# Reshaping a nanobody against a bacterial ester cyclase

The target was a bacterial ester cyclase: MLHAFYRDYIDCLNRQDWDQLGRYVAGDVRHNGRLLGLSGYRSMLVKDFEDIPDLLFKIDRLACEPPLIAARLKFDCSPKGSFLGLAINGRRISFAENVFYEVTNGKIADVFSVIDKTAIEDQIGK

The starting nanobody, numbered sequentially along its chain, was: EVQLVESGGGLVQPGGSLRLSCAASGFTFSDYTMGWFRQAPGQEREFVALISGRGSYADYSDSARGRFTISRDNAKNTVYLQMNSLKPEDTGVYFCAAFNWSMFADEGEDDYWGQGTQVTVSS

Structure prediction before any mutation:
């Protein structure tokens, strides 16, 4: 149940189907402790795809134990300018994200995410 | 130093219009999602509208949709809120806010807030 839900959510992100995001993300969603709400969450995603036009969320590992989802996501993309304070400027980078989600009332309500920034730093010649 | 300075508030009759402006400085304006929030006395601050860094995406609260339009001019580092068909329940202090959120940020991206401009809708 949560496996299919999460795969559908990731597919929604990769299609950039922002009108349907509210099927998966709660109106009061938090991301790394910040209360973004659905509008803020959607705006954040729009900006990330603008900054990284070739962005694609790939599931590398997925574990579900309701109400929790844990995922490792993999990225291979070319941010146009700065990314995480690093001057990428169109260079192709690969990195991972480890993320936990808490699902409340059938929707993602809390997201805790960590990015392997050191891997990016190593790739760009530091 | 980051500054967000709102202007354009005032007293208006129900059904009237106002245009709010927020002049930004101290950061790369086009990197930030800009938003308008409002707070009535005794109430929590509530979302009104936001617009993405390039202006390609805008979103509104249910109460604002159809009546308010957010826009931005990145050459002037300014975000606007055109408010039409104003109602007494729109009364409050309107705050400009700037966000540099990312799905990939760990923590610590500061949100910036203006001091607010008063909007009063009253006969």
């Amino acid at each position: 149940m949560l496996h299919a839900f999460y795969r559908d959510y990731i597919d929604c992100l990769n299609r950039q189907d922002w009108d349907q995001l509210g099927r998966y993300v709660a109106g009061d969603v938090r991301h790394n402790g910040r209360l973004l709400g659905l509008s803020g969450y959607r705006s954040m995603l729009v900006k990330d795809f603008e900054d990284i036009p070739d962005l694609l969320f790939k599931i590398d590992r997925l574990a579900c134990e309701p109400p929790l989802i844990a995922a490792r996501l993999k990225f291979d993309c070319s941010p146009k300018g700065s990314f995480l304070g690093l001057a990428i400027n169109g260079r192709r980078i690969s990195f991972a994200e480890n993320v936990f989600y808490e699902v409340t009332n059938g929707k993602i309500a809390d997201v805790f995410s960590v990015i392997d920034k050191t891997a990016i730093e190593d790739q760009i010649g530091k | 130093e980051v500054q967000l300075v709102e202007s354009g508030g005032g007293l208006v009759q129900p059904g009237g219009s106002l245009r709010l402006s927020c002049a930004a400085s101290g950061f790369t304006f086009s990197d930030y999602t800009m938003g308008w929030f409002r707070q009535a006395p005794g109430q929590e601050r509530e979302f009104v509208a936001l617009i993405s860094g390039r202006g390609s995406y805008a979103d509104y609260s249910d109460s604002a949709r159809g009546r308010f339009t957010i826009s931005r001019d990145n050459a002037k580092n300014t975000v606007y809120l055109q408010m039409n068909s104003l109602k007494p329940e729109d009364t409050g202090v309107y705050f400009c806010a700037a966000f540099n959120w990312s799905m990939f940020a760990d923590e610590g991206e500061d949100d910036y807030w203006g001091q607010g401009t008063q909007v009063t809708v009253s006969s």

Every structure and binding effect described here was computed, and none was measured.

## The margins of the binding loops

Our first candidate carried E107T, in CDR3, and it ranked about level with the starting design. The binder's Glu107 had only grazed the target's Asn32, and threonine found no steady partner. With so little contact, there was probably little to lose. The starting design remained the running best.

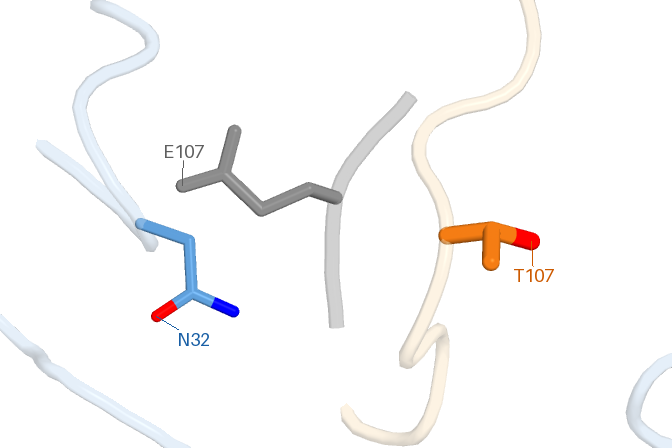
E107T is shown with the old side chain in gray, the new one in orange and the target's Asn32 in blue. Throughout, dashed lines are the polar contacts of just the one model drawn; the description keeps to bonds found in a majority of the models.

Next came D31R in CDR1 with G53S in CDR2, and predicted binding was essentially unchanged. Asp31 had made a backbone hydrogen bond to the target's Lys47, whereas arginine merely brushed Lys47 and Ser82. Ser53 came lightly against the target's Lys47 and Glu50, where glycine had made no lasting contact. The binder's Arg54 gained a salt bridge to Glu50, and its Phe104 reached the target's Ile52, but the exchange brought no net benefit.

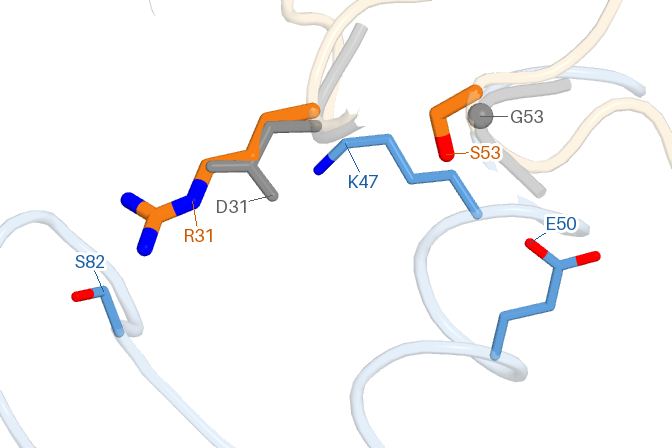
D31R and G53S appear with the target's Lys47, Glu50 and Ser82.

## The tryptophan of CDR3

With W101V, the nanobody became a poorer predicted binder. Its Trp101 had lain across the target's Leu36, Gly40 and Met44, while valine reached only Met44. A glycine leaves room on a helix surface for a broad ring, and valine was presumably too small to cover that patch. Tryptophan stayed.

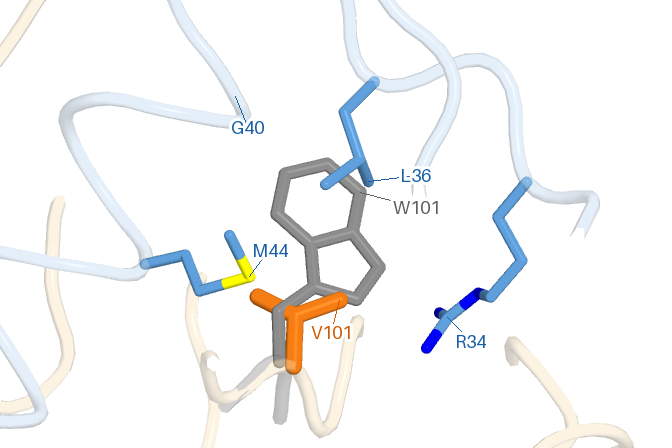
W101V is shown beside the target's Arg34, Leu36, Gly40 and Met44.

## Charged positions in CDR2 and CDR3

R54A, in CDR2, left the ranking about where it was. Arginine had rested against the target's Glu50, but it also sat near the target's Lys80, another positive charge. Alanine kept only a faint contact with Glu50. Losing a useful contact and a repulsion together may have balanced out, or neither may have mattered much.

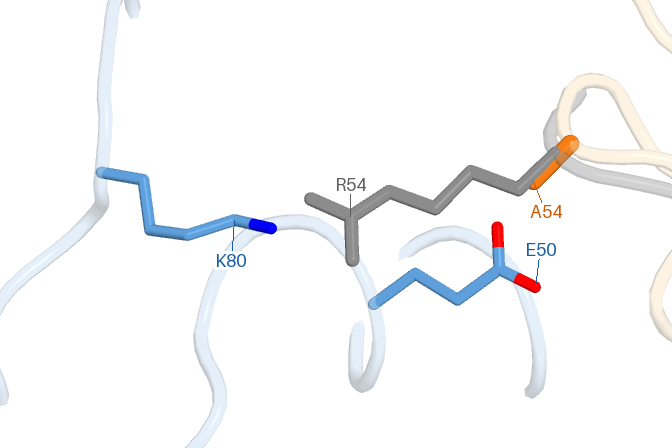
R54A is drawn with the target's Glu50 and Lys80.

Pairing R54Y with S56E also made no appreciable difference to predicted binding. Tyr54 had no stable contact with the target, and Glu56 replaced serine's hydrogen bond to the target's Glu50 with a nearby like charge. That looked unfavorable chemically, and the contacts did not explain why it was tolerated.

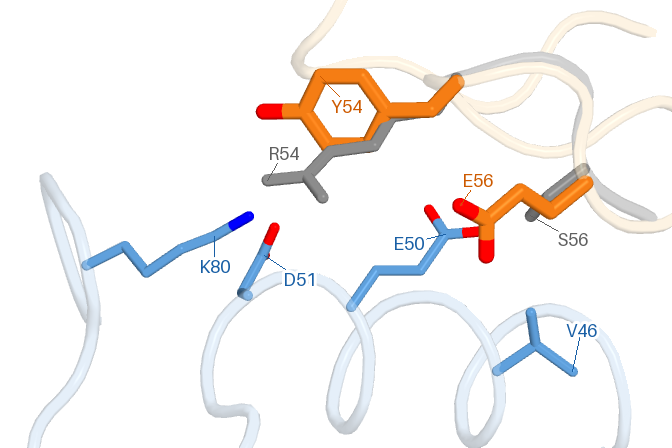
R54Y and S56E appear alongside the target's Val46, Glu50, Asp51 and Lys80.

Over in CDR3, the D106E candidate ranked alongside the running best. Aspartate had skimmed the target's Asn32, Ser113, Val114 and Ile115, and glutamate skimmed Asn32 and Lys117. The charge was preserved and the contacts stayed light, which probably made the extra length unimportant.

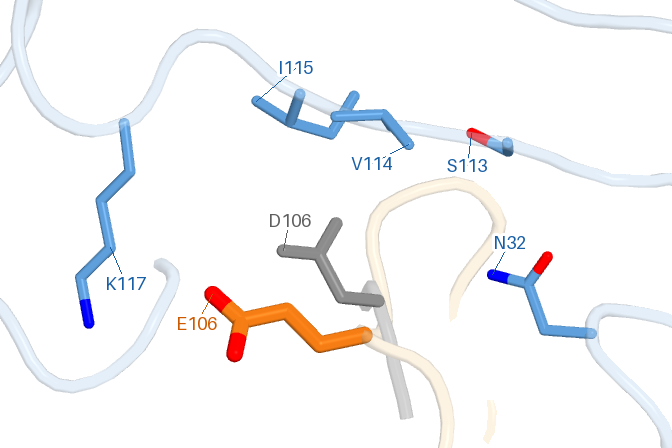
D106E is shown among the target's Asn32, Ser113, Val114, Ile115 and Lys117.

R54H gave neither a better nor a poorer predicted binder. Histidine still leaned on the target's Glu50, added a backbone hydrogen bond to it, and no longer placed a like charge near Lys80. Position 54 seemed to accept very different side chains, and the starting design was still the running best.

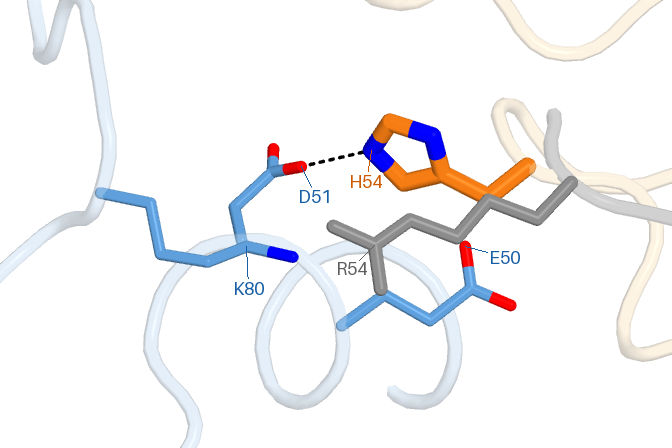
R54H appears with the target's Glu50, Asp51 and Lys80.

## The tip of CDR3

The candidate combining F104I and A105Y ranked far lower. The binder's Phe104 had nestled among the target's Asp48, Leu55, Phe75, Phe83, Phe95 and Ile115, a largely hydrophobic pocket, while its Ala105 made a backbone hydrogen bond to the target's Asn32. The changed nanobody could not be placed reliably on the target, so there were no new contacts to interpret. Poorer filling of the pocket and crowding by tyrosine were both possible causes.

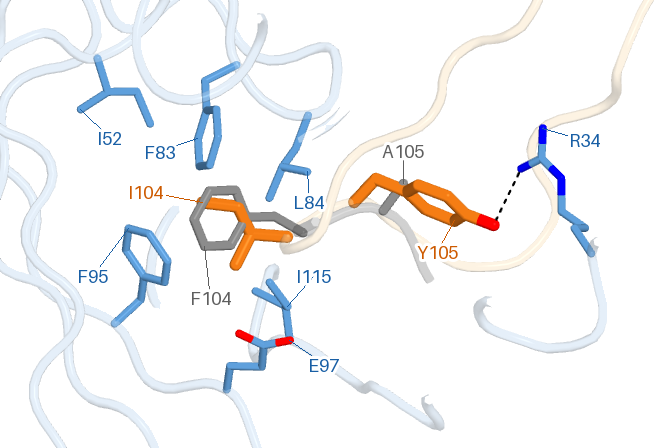
F104I and A105Y are drawn with target residues including Ile52, Phe83, Phe95 and Ile115.

## Along the target's helix

T33I, in CDR1, made predicted binding far stronger. Threonine had formed a hydrogen bond to the target's Ser43, whereas isoleucine fitted against Ser43, Met44 and Lys47. Methionine and the carbon stem of lysine both offer nonpolar surface, and covering it was plausibly worth more than the hydrogen bond.

CDR2 adjusted too. The binder's Gly53, Arg54 and Ser56 gained backbone hydrogen bonds to the target's Glu50, while its Tyr57 lost a hydrogen bond to the target's Arg42 and its contact with Ser43. This candidate became the running best.

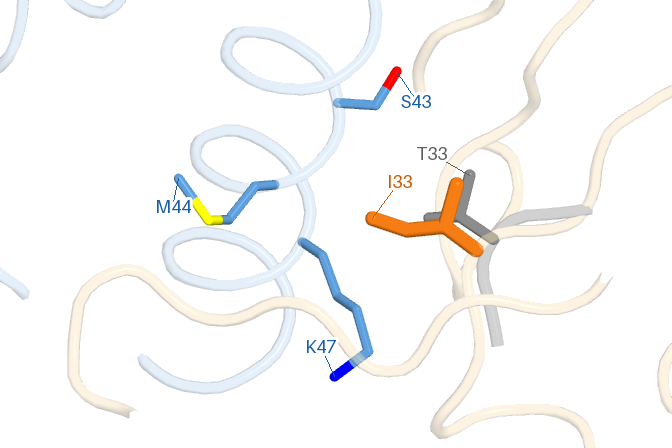
T33I is shown against the target's Ser43, Met44 and Lys47.

On that background, S102G and E109V in CDR3 produced a far poorer predicted binder. Ser102 had hydrogen-bonded to the target's Asp48, but glycine, lacking a hydroxyl, only grazed His31, Met44 and Asp48. Glu109's backbone hydrogen bond to the target's Arg34 dwindled to a slight contact with valine. The binder's Asp106 also lost its packing against the target's Val114, and new contacts from its Met103 and Phe104 did not compensate. Either lost hydrogen bond could have contributed.

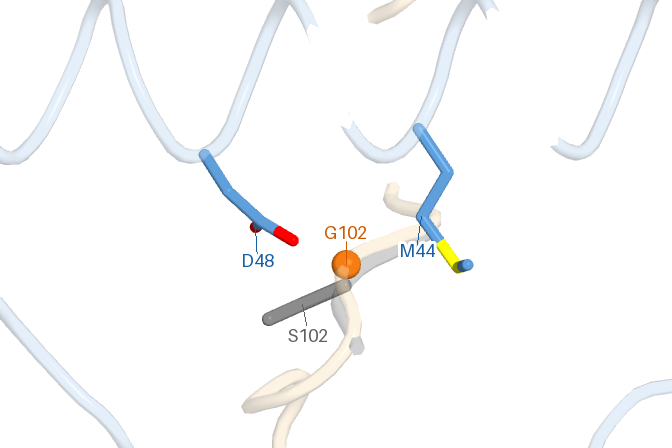
S102G appears beside the target's Met44 and Asp48.

S52T and R54K, both in CDR2, together ranked higher than the running best. Ser52 had touched the target's Val46 and hydrogen-bonded to Glu50; threonine, with its added methyl group, sat against Ser43 and Val46. Arg54 had by now engaged the target's Glu50 and formed a salt bridge with Asp51, whereas lysine lost both and lay near the target's positive Lys80. The binder's Gly53 and Ser56 also gave up their backbone bonds to Glu50.

A snugger fit on the helix may have outweighed those polar losses, although neither change was tested alone. Both were carried forward with Ile33.

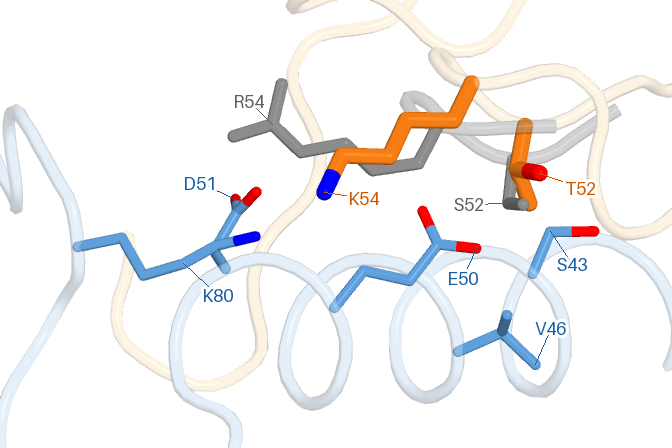
S52T and R54K are shown with the target's Ser43, Val46, Glu50, Asp51 and Lys80.

## The flanks of CDR1 and CDR3

Predicted binding held steady when D31R was paired with E109D. At binder position 31, aspartate and arginine alike only brushed the target's Lys47. Asp109 preserved the backbone hydrogen bond that glutamate had made to the target's Arg34, so the interface was much as before. Neither change was kept.

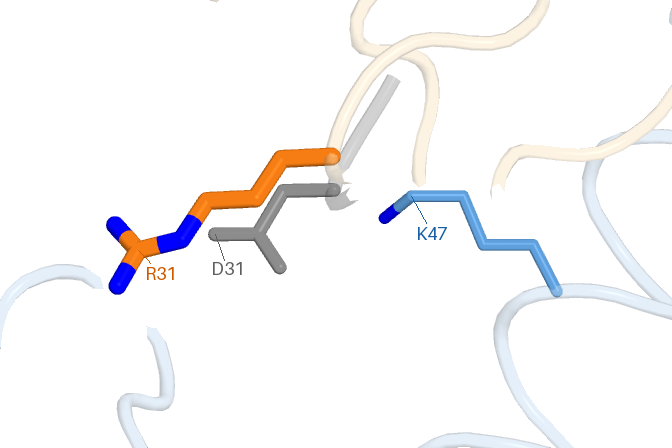
D31R is drawn next to the target's Lys47.

G108P likewise ranked about even with the running best and was not retained. Glycine had made glancing contact with the target's Arg34, and proline did so with both Asn32 and Arg34. The binder's Thr52 also picked up a hydrogen bond to the target's Glu50. CDR3 apparently accommodated a stiffer backbone here without profiting from it.

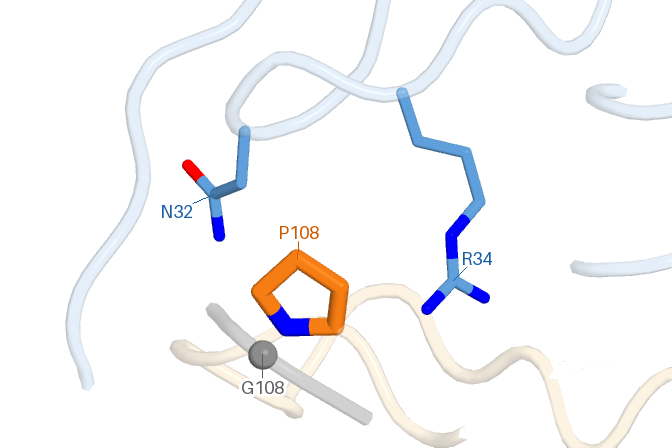
G108P appears with the target's Asn32 and Arg34.

## The helix face from Arg42 to Asp48

Reverting two positions, with I33T and T52S, made predicted binding far weaker. Thr33 hydrogen-bonded to the target's Ser43 again, in place of isoleucine's close fit against Ser43 and Lys47. Ser52 only skimmed the target's Val46 and Glu50, where threonine had pressed against Ser43 and Val46. The binder's Tyr57 regained contact with Ser43, to no avail. The result agreed with the earlier gain from T33I alone, though the share due to position 52 remained unknown.

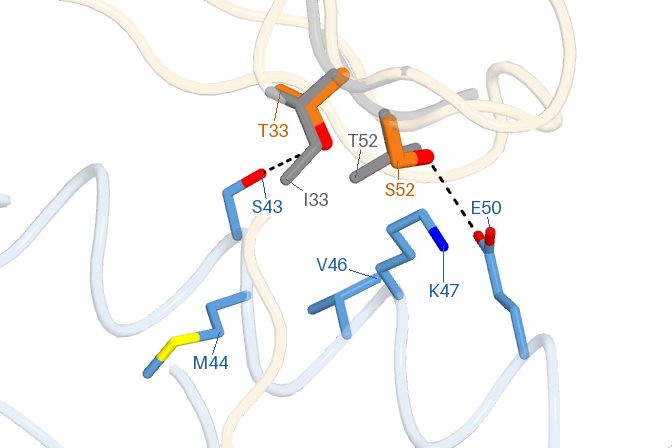
I33T and T52S are shown along the target's Ser43, Met44, Val46, Lys47 and Glu50.

A candidate with I33Q and S102L also ranked far lower. Polar, flexible glutamine made only loose contact with the target's Ser43, Met44 and Lys47. Leucine could not reproduce Ser102's hydrogen bond to the target's Asp48 and merely grazed His31 and Met44. The binder's Leu50 gained contact with Ser43, but its Met103 and Ala105 lost their backbone hydrogen bonds to the target's Asp48 and Asn32, suggesting that CDR3 was less well seated. The running best stood.

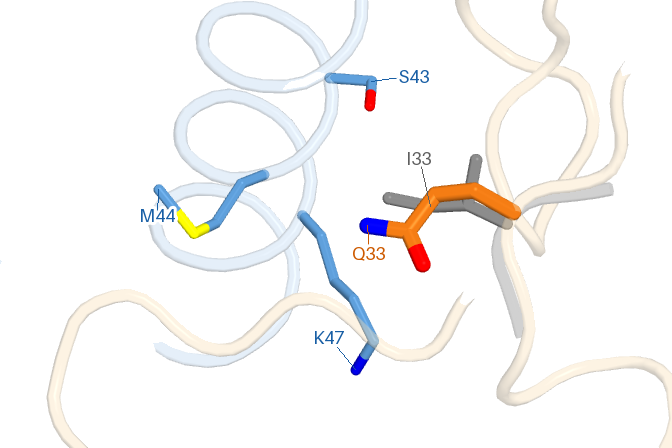
I33Q is drawn with the target's Ser43, Met44 and Lys47.

G53P with Y57F, in CDR2, gave a far better predicted binder. Glycine had lacked a steady partner, while proline rested on the target's Lys47. Tyr57 had, in the running best, hydrogen-bonded to the target's Arg42 and lain against Arg42 and Val46. Phenylalanine gave up the bond, kept that packing and added Ser43. The binder's Trp101 also gained a backbone hydrogen bond to Lys47.

Nonpolar contact along the helix had grown again, and proline may also have steadied the loop, but the two contributions could not be separated. Both changes entered the running best.

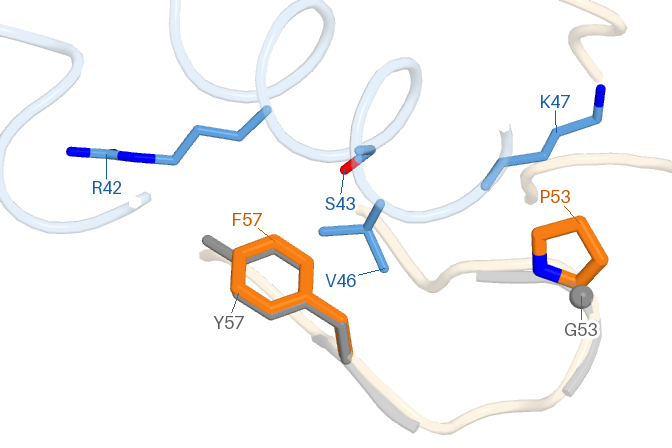
G53P and Y57F appear with the target's Arg42, Ser43, Val46 and Lys47.

## The hydrophobic pocket and its rim

With D59E and F104I, the design ranked far below the running best. In CDR2, Glu59 kept aspartate's salt bridge to the target's Arg42 and its contact with Ser39, but lost the hydrogen bond to that serine. In the pocket, Ile104 still reached the target's Leu55, Phe83 and Ile115, but no longer Asp48, Ile52, Phe75 or Phe95. The binder's Met103 gained contact with the target's Phe57, while the binder's own Phe57 slipped off Ser43. An underfilled pocket would fit both candidates containing F104I, although that change was never isolated.

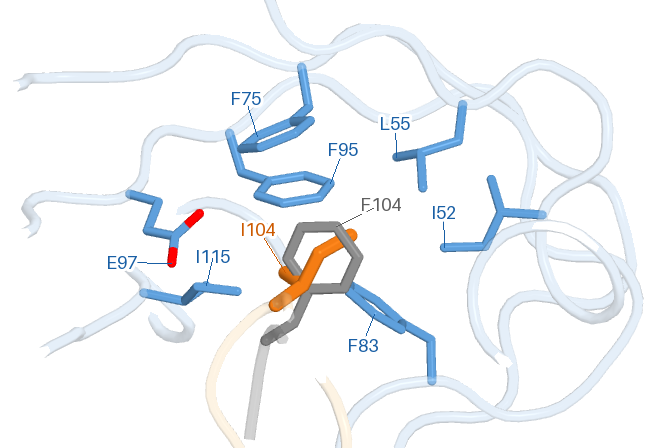
F104I is shown among target residues including Ile52, Leu55, Phe75, Phe83, Phe95 and Ile115.

I33V together with S102Y weakened predicted binding greatly. Valine, a carbon shorter than isoleucine, hardly reached the target's Ser43 and Lys47. Tyrosine traded serine's hydrogen bond to the target's Asp48 for faint contacts with His31, Met44, Lys47 and Asp48, perhaps because its hydroxyl sat too far from the backbone. The binder's Trp101 lost its bond to Lys47, and its Phe104 lost touch with the target's Ile52. Neither change was kept.

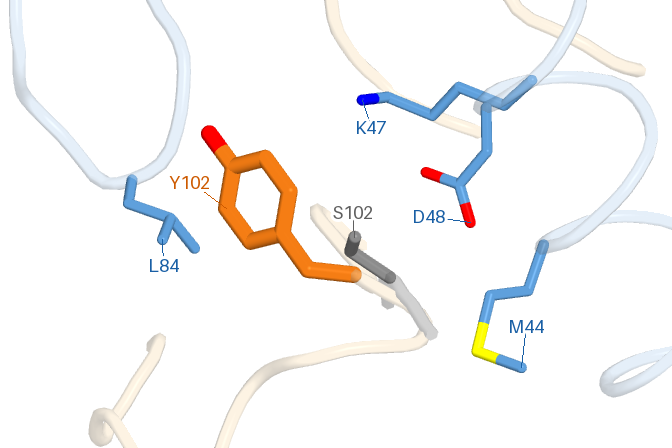
S102Y appears beside the target's Met44, Lys47, Asp48 and Leu84.

## The interface as a whole

The best design overall carried T33I, S52T, G53P, R54K and Y57F. It ranked far higher than the start, and its interface was predicted with confidence.

Its sequence was: EVQLVESGGGLVQPGGSLRLSCAASGFTFSDYIMGWFRQAPGQEREFVALITPKGSFADYSDSARGRFTISRDNAKNTVYLQMNSLKPEDTGVYFCAAFNWSMFADEGEDDYWGQGTQVTVSS

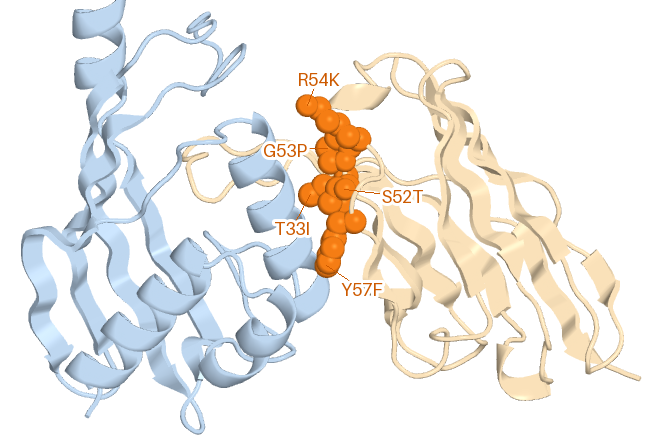
The whole final complex is shown with the target in pale blue, the binder in pale orange and the side chains that differ from the start as orange spheres.

So what did this target want from a binder? Along its helix, the predictions favored close nonpolar contact around Ser43, Val46 and Lys47, even at the cost of hydrogen bonds. The clearest case was isoleucine at binder position 33. Thr52, Pro53 and Phe57 fitted the same pattern, though each arrived in a paired change. Nearby, the binder's Phe47 and Leu50 covered the target's Ser39, and its Asp59 supplied polar bonds to Ser39 and Arg42.

In CDR3, the predictions favored the original core: a broad tryptophan at 101, a small serine at 102 bonded to the target's Asp48, and an aromatic phenylalanine at 104 filling the pocket. Between them the binder's Met103, which was never varied, lay against the target's Tyr41, Met44 and Leu45. Backbone hydrogen bonds from positions 105 and 109 tied the loop to the target's Asn32 and Arg34.

The changes tried at binder positions 31, 106, 107 and 108 made little difference, as did the single changes at 54. The predictions argued against shrinking Trp101 and, on the evidence of paired changes, against a shorter or more polar residue at 33, removing or enlarging the side chain at 102, or giving up the aromatic ring at 104.